The target is a DUF4286 family protein from Chloroflexota: MAKYYYFAFSDCNDLDREEEYNDWYANTHIPDMLETPGMIRATRWESADSEDKTVRKYLALYEFETDDLEDFNQKVAVVGKSTMDRGRFSDLPIFDPGNVPRIYKQIMPAKEADTDKQKEWLERM

The starting antibody Fv, with each chain numbered sequentially, is: VH: EVQLVESGGGLVQPGGSLRLSCAASEFTLSDNTMSWVRQAPGKGLEWVSVIYNSGDTYYADSVKGRFTISRDSSKNTLYLQMNSLRAEDTAVYYCARSLSGFGLEYWGQGTLVTVSS VL: DIQMTQPPSPLFASVGDRVTITCRASQSFFIIVAWYQQKPGKAPKLLIYKNSDLQSGVPSRFSGSGSETEFTLTISSLQPDDFATYYCQQTYVVPWTFGQGTKVEIK

A model of the two together, with the target as the first chain:
């Protein structure tokens, strides 16, 4: 089993409905996609640089485990089709052109910050 | 009823420019996702460009850098500015309104653009 | 870019036949398909959106189905008005690419 992140960048195509878009993504879309076998957790993020129009405004970050990426992608497609057939997809997202899944394999464990060193820096500042 | 009327087609030389217009009635154009689709004589449909409610725009690779989609809310009109025209741009050009991003529900009658020496 | 492939034209059929037109996508992720009918000299007409939803005013003999990479338009009993060219289109991720079209002709 290997652990991965999937990066889903998007924009909302209707600025008057942006609250609806974010609510749908968080409360409908992400929970539905998390039903996919192998999914661990997901979070949503907004770009901190609101003036840079060359990047998507939103990111959905999915964490998952699998020993076979192709098998995992097929399961995602099955879940995605089911949710669409049940009318649970939104017309509001713009996904990145060329929309190749941005999947990254984990190559190191999480490394924690040294808060004692941070305190030393704050004292010097 | 919803109507879309294209205009501005005609004969133009290679390397030339042309601006197509699409007048909308019975709906607010700028509140809707709008597209241009073209069809070369005797050929299939080719998606050209979209403008979303947000104002974001996207283009087919075959026209990117040469064509610009835009709109004018005060005139309720969609435009396609076509620069550096080539013979392969010869087609009937349709404007269309998107059904909430899941298809093109209303189409105009089309306007013919012929690029020829 | 997502490519949409339809079988070669023409497809020959008789009035009353069950007609099935396929459309294959080059990838299986987030494919949402619309189907259009076009007659000579006319703009296309939307028949099916979101893979299987019937557009208002379209006869119930038309249906859409499919998942992953294979999508199907079915005409349950072909009528004289149904001799036309049919296009599929991928509509969710830009570019919104069309298939090549399948012309249904009288046998």

All structures and binding effects described here are predictions, and none has been measured.

The first candidate makes heavy S100G and light F29V in the starting design, which is the initial parent (the best design so far). Heavy Ser100 rests against target Asp91, and light Phe29 against target Tyr6 and Val76. Predicted affinity falls sharply, and both changes are dropped. No reliable binding mode emerges. Both side chains shrink, so lost packing is plausible, but neither can be singled out.

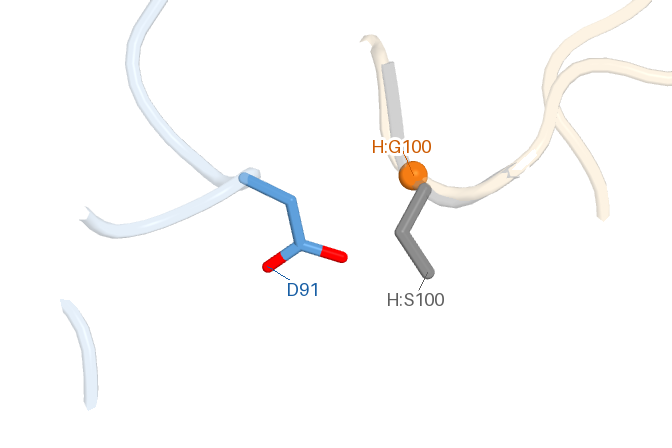
Heavy S100G is laid onto the parent's pose beside target Asp91, with the old residue gray, the new one orange and the target blue. Each close-up shows one of several predicted models, with close polar atoms joined by dashes; a bond that most other predictions lack is treated as absent in the text.

Heavy Y52F/S54N alters CDR-H2, where Tyr52 touches target Asn13 and Ile94, and Ser54 shares a backbone hydrogen bond with that same asparagine. Predicted affinity is about the same, so the parent stays. Heavy Phe52 keeps the tyrosine's contacts, while heavy Asn54 adds a hydrogen bond to the target's Cys12 backbone and reaches its Leu15. Losses elsewhere, including the bond from heavy Asn53 to target Asp14, may offset these gains.

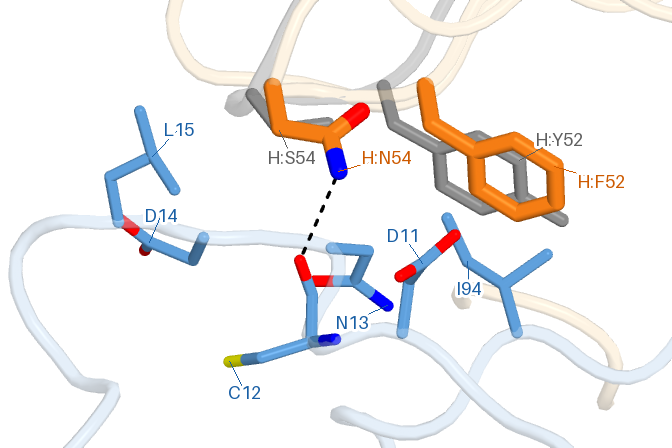
Heavy Y52F/S54N is shown with target Asp11 through Leu15 and Ile94.

Heavy Y52K comes with light V93I, replacing the ring against target Asn13 and Ile94 and a valine that grazes target Asp96. This candidate is predicted to bind much more weakly and cannot be placed with confidence. Lysine may sit poorly beside the nonpolar isoleucine, although the light change could also contribute.

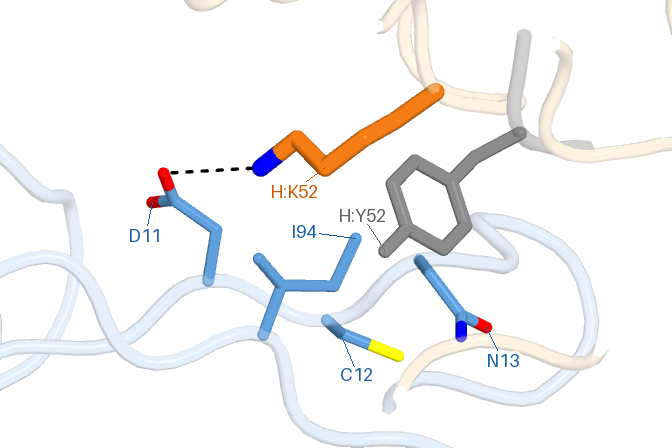
Heavy Y52K appears with target Asp11, Cys12, Asn13 and Ile94.

The next candidate combines heavy F102H and light I31V. Heavy Phe102 lies against target Ser90 and Asp91, whereas light Ile31 has no consistent partner. It is expected to be a weaker binder, and its contacts are uncertain. The smaller, more polar histidine may cover this loop less well, but the two changes are not separated.

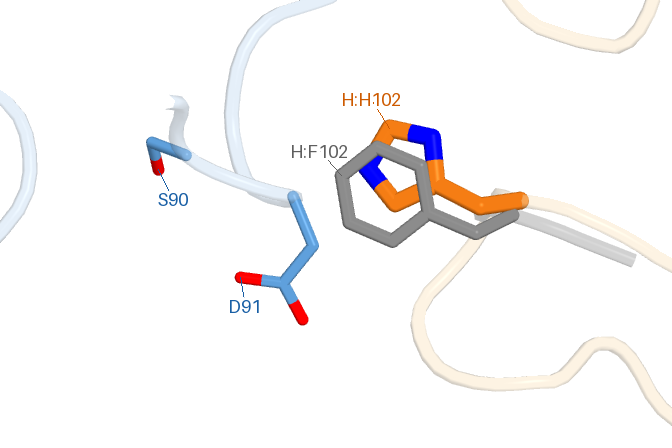
Heavy F102H is drawn beside target Ser90 and Asp91.

Heavy Y52F/S54M returns to the tyrosine on target Asn13 and Ile94 and the serine on target Asn13. Predicted affinity falls steeply, with no dependable pose. This candidate differs from Y52F/S54N only at heavy position 54, which implicates methionine. Its long, nonpolar side chain probably fits badly where the two backbones meet.

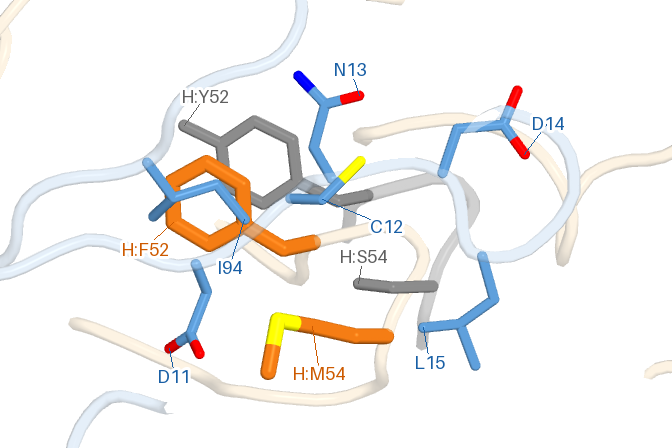
Heavy Y52F/S54M is shown near target Asn13, Leu15 and Ile94.

Heavy S54N alone changes the serine whose backbone pairs with target Asn13. The candidate is predicted to bind about as tightly as the parent and is not adopted. Again the asparagine reaches target Cys12 and Leu15 while heavy Asn53 loses its bond to target Asp14, suggesting an even trade. The similar result with and without Y52F implies that the tyrosine hydroxyl matters little.

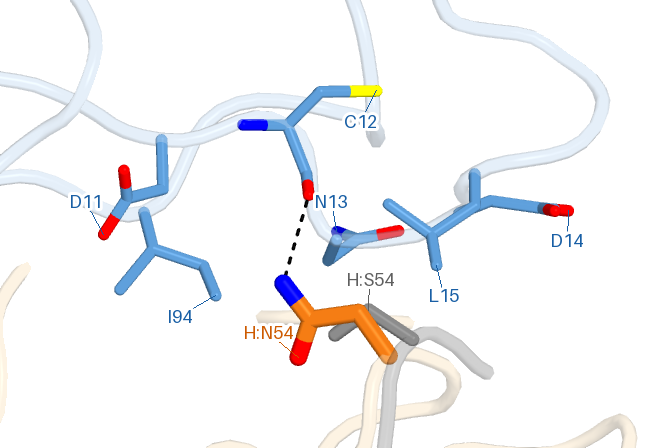
Heavy S54N appears with target Asp11 through Leu15 and Ile94.

Heavy D56G is paired with light S28V. Heavy Asp56 touches target Ile94 and sits near the like charge of target Asp11, and light Ser28 just brushes target Ala77. The pair is predicted to bind more weakly, and no clear pose is available to explain why. Any relief of repulsion may be outweighed by glycine's flexibility, lost packing or the new valine.

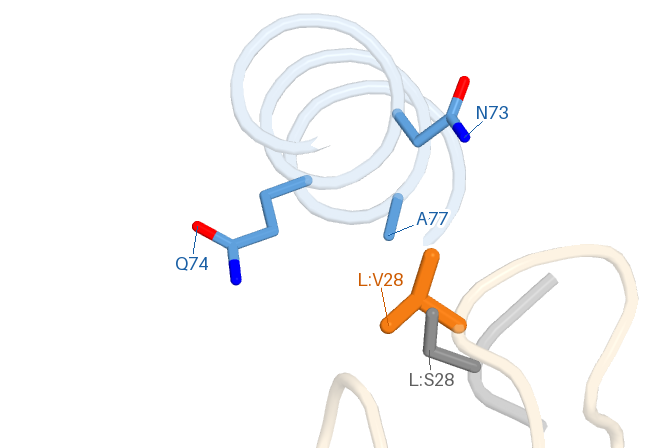
Light S28V is drawn with target Asn73, Gln74 and Ala77.

Heavy S54K puts lysine in place of the serine against target Asn13. Predicted affinity falls, and the binding geometry is unresolved. Together with methionine and asparagine, this suggests that the position accepts short polar side chains more readily than long ones.

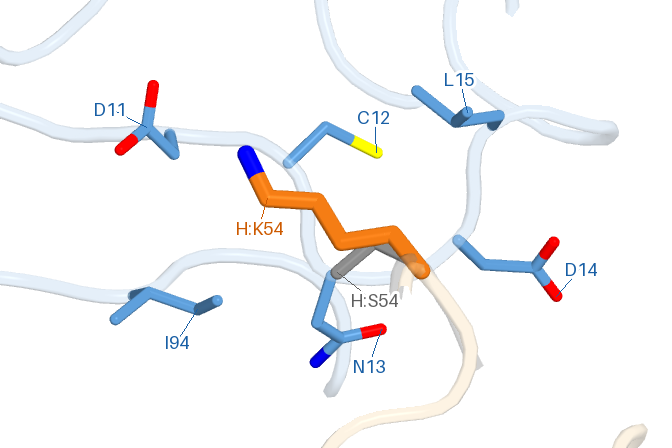
Heavy S54K is shown near target Asp11, Asn13 and Asp14.

Light N51D changes a CDR-L2 residue that only skims target Met84. The candidate is predicted to bind more tightly and becomes the parent. Light Asp51 forms a salt bridge with target Lys81 and settles against target Met84. Because aspartate is nearly the same shape as asparagine, the added charge is the likely source of the gain.

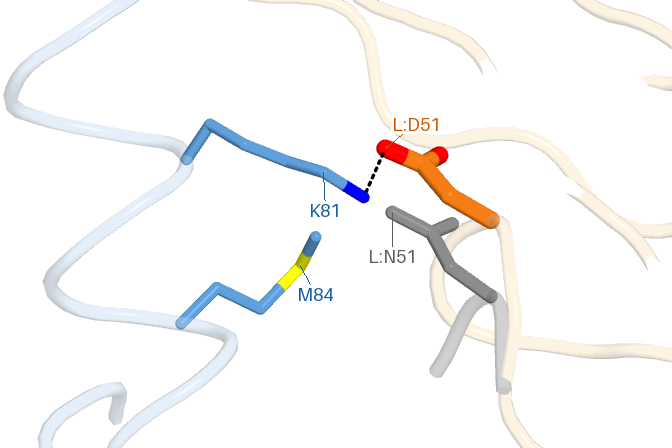
Light N51D appears beside target Lys81 and Met84.

Heavy N53G removes a side chain that touches and hydrogen-bonds to target Asp14. This candidate is expected to be a weaker binder than the new parent. The glycine makes only a glancing contact with target Asn13, and although heavy Ser54 now reaches target Leu15, that apparently does not replace what the asparagine supplies.

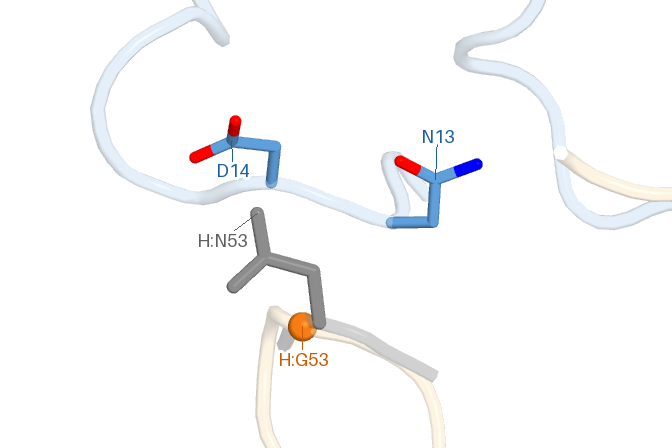
Heavy N53G is drawn with target Asn13 and Asp14.

Heavy Y52A/D56K trims the ring on target Asn13 and Ile94 and reverses the charge of the aspartate beside target Asp11 and Ile94. Predicted affinity rises, and both changes join light N51D in the parent. Heavy Lys56 forms a salt bridge with target Asp11, and heavy Ala52 still touches target Asn13. Heavy Tyr58 moves its hydrogen bond from target Arg56 to target Asp11, while heavy Asn53 gains a backbone bond to target Asn13. Turning repulsion into attraction probably helps, and alanine may let the loop sit closer, but neither change is tested alone.

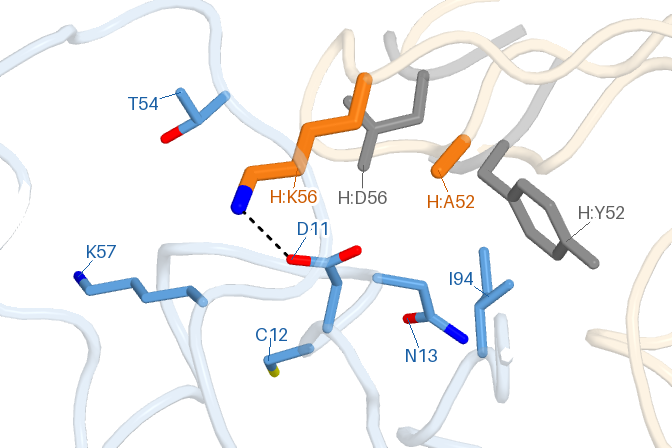
Heavy Y52A/D56K is shown with target Asp11, Asn13, Thr54 and Ile94.

Heavy G101P and light V94L change both CDR3 loops. The glycine has no lasting target contact, while the valine touches target Asp96 and pairs its backbone with target Phe95. The candidate is expected to be a stronger binder, and both changes carry forward. Heavy Pro101 lies against target Asp91 and Pro93, and neighbouring Ser100 now hydrogen-bonds to the target's Pro93 backbone. Light Leu94 keeps the valine's contacts and adds target Ile94. Extra nonpolar packing and a stiffer CDR-H3 may both contribute, in unknown shares.

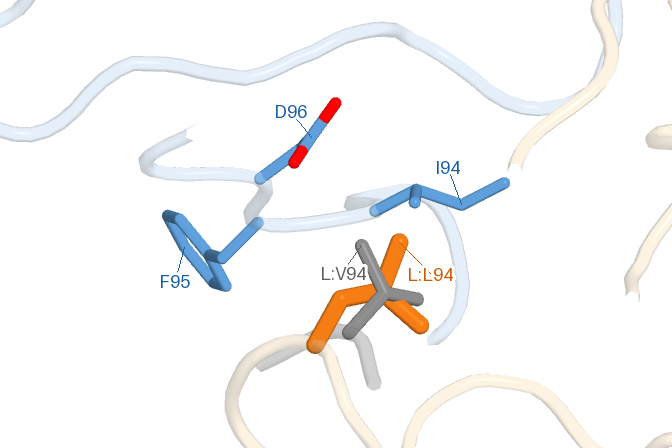
Light V94L appears with target Ile94, Phe95 and Asp96.

Heavy S100Y and light F29A replace the serine bonded to target Pro93 and the phenylalanine now resting on target Asn73. Predicted affinity falls. The tyrosine keeps the hydrogen bond and spreads over target Asp91, Pro93 and Ile94, while the alanine touches target Val76. However, heavy Asn53 loses its backbone pairing with target Asn13 and its packing against target Asp14. That disturbance, or the missing light-chain ring, may outweigh the added contacts.

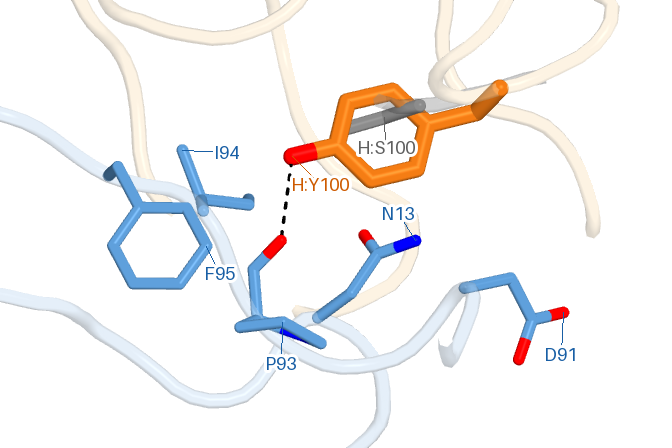
Heavy S100Y is drawn with target Asn13, Asp91, Pro93 and Ile94.

Heavy A52Y and light F29E replace the alanine on target Asn13 and the phenylalanine on target Asn73. This candidate is predicted to bind far more weakly. The tyrosine regains target Ile94 and the glutamate forms a salt bridge with target Arg102, but heavy Ser100 and Pro101 both lose hold of target Pro93. The restored ring may crowd the altered CDR-H3, or the glutamate may cost more to strip of water than its salt bridge repays.

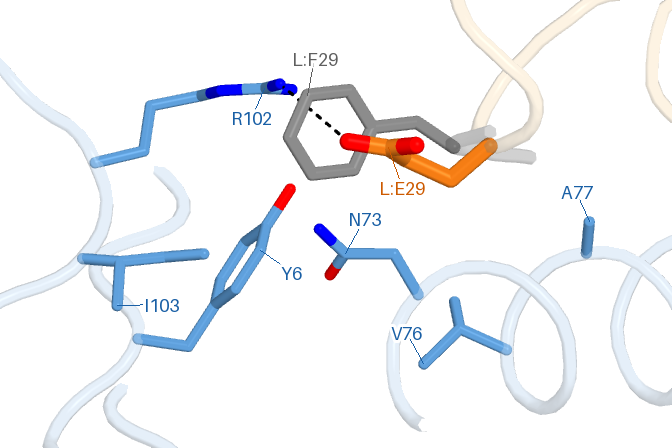
Light F29E is shown with target Tyr6, Asn73, Val76 and Arg102.

Heavy T33I/N53D changes a threonine that grazes target Asn13 and the asparagine bonded to target Asn13 and Asp14. Predicted affinity falls a long way, and the parent stays. The antibody adopts a different pose, with heavy Ile33 on target Pro97 and heavy Asp53 bridging to target Arg56 near the like charge of target Asp11. An aspartate facing target Asp14 could disfavor the original pose, though the isoleucine may share responsibility.

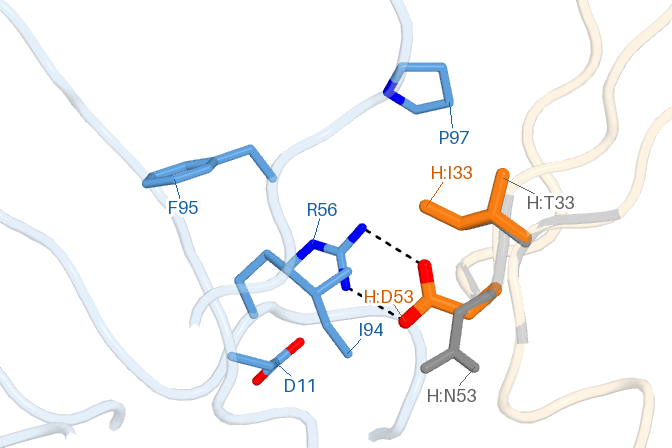
Heavy T33I/N53D appears with target Asp11, Arg56 and Pro97, with the parent laid onto the candidate's pose.

The best design overall carries heavy Y52A/D56K/G101P and light N51D/V94L. Its interface is modelled with confidence, and it is predicted to bind far more tightly than the start: VH: EVQLVESGGGLVQPGGSLRLSCAASEFTLSDNTMSWVRQAPGKGLEWVSVIANSGKTYYADSVKGRFTISRDSSKNTLYLQMNSLRAEDTAVYYCARSLSPFGLEYWGQGTLVTVSS VL: DIQMTQPPSPLFASVGDRVTITCRASQSFFIIVAWYQQKPGKAPKLLIYKDSDLQSGVPSRFSGSGSETEFTLTISSLQPDDFATYYCQQTYVLPWTFGQGTKVEIK

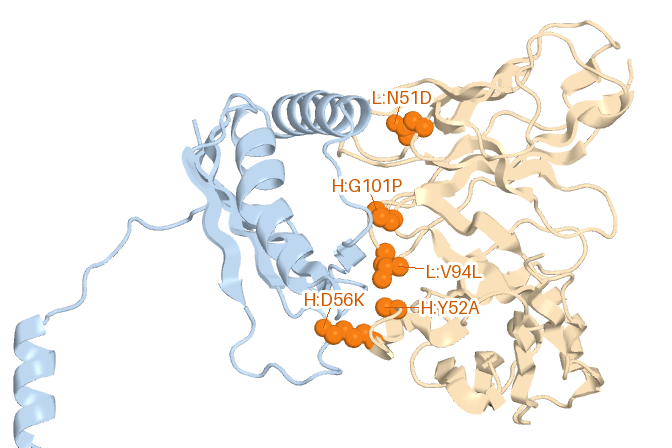
The final complex shows the target in pale blue and the binder in pale orange, with side chains that differ from the start as orange spheres.

Against this target, the predictions favor complementary charges at two sites: aspartate at light 51 for target Lys81, and lysine at heavy 56 for target Asp11, the latter tested only alongside a small alanine at heavy 52. CDR-H2 pairs its backbone with target Asn13, and it is best served by asparagine at heavy 53 and a short polar residue at heavy 54, with heavy Tyr58 adding a hydrogen bond to target Asp11.

Along the target's stretch from Phe89 to Pro97, the predictions favor nonpolar packing from proline at heavy 101 together with leucine at light 94, supported by heavy Phe102 and light Tyr92. Light Phe30 and Ile32 also cover target Phe89, though neither is varied.

The predictions argue against long side chains at heavy 54 and glycine at heavy 53. On the less certain evidence of paired changes, they also disfavor aspartate at heavy 53, lysine at heavy 52, and replacing heavy Ser100, heavy Phe102 or light Phe29. A new contact or salt bridge is worth weighing against what the neighbouring loops lose.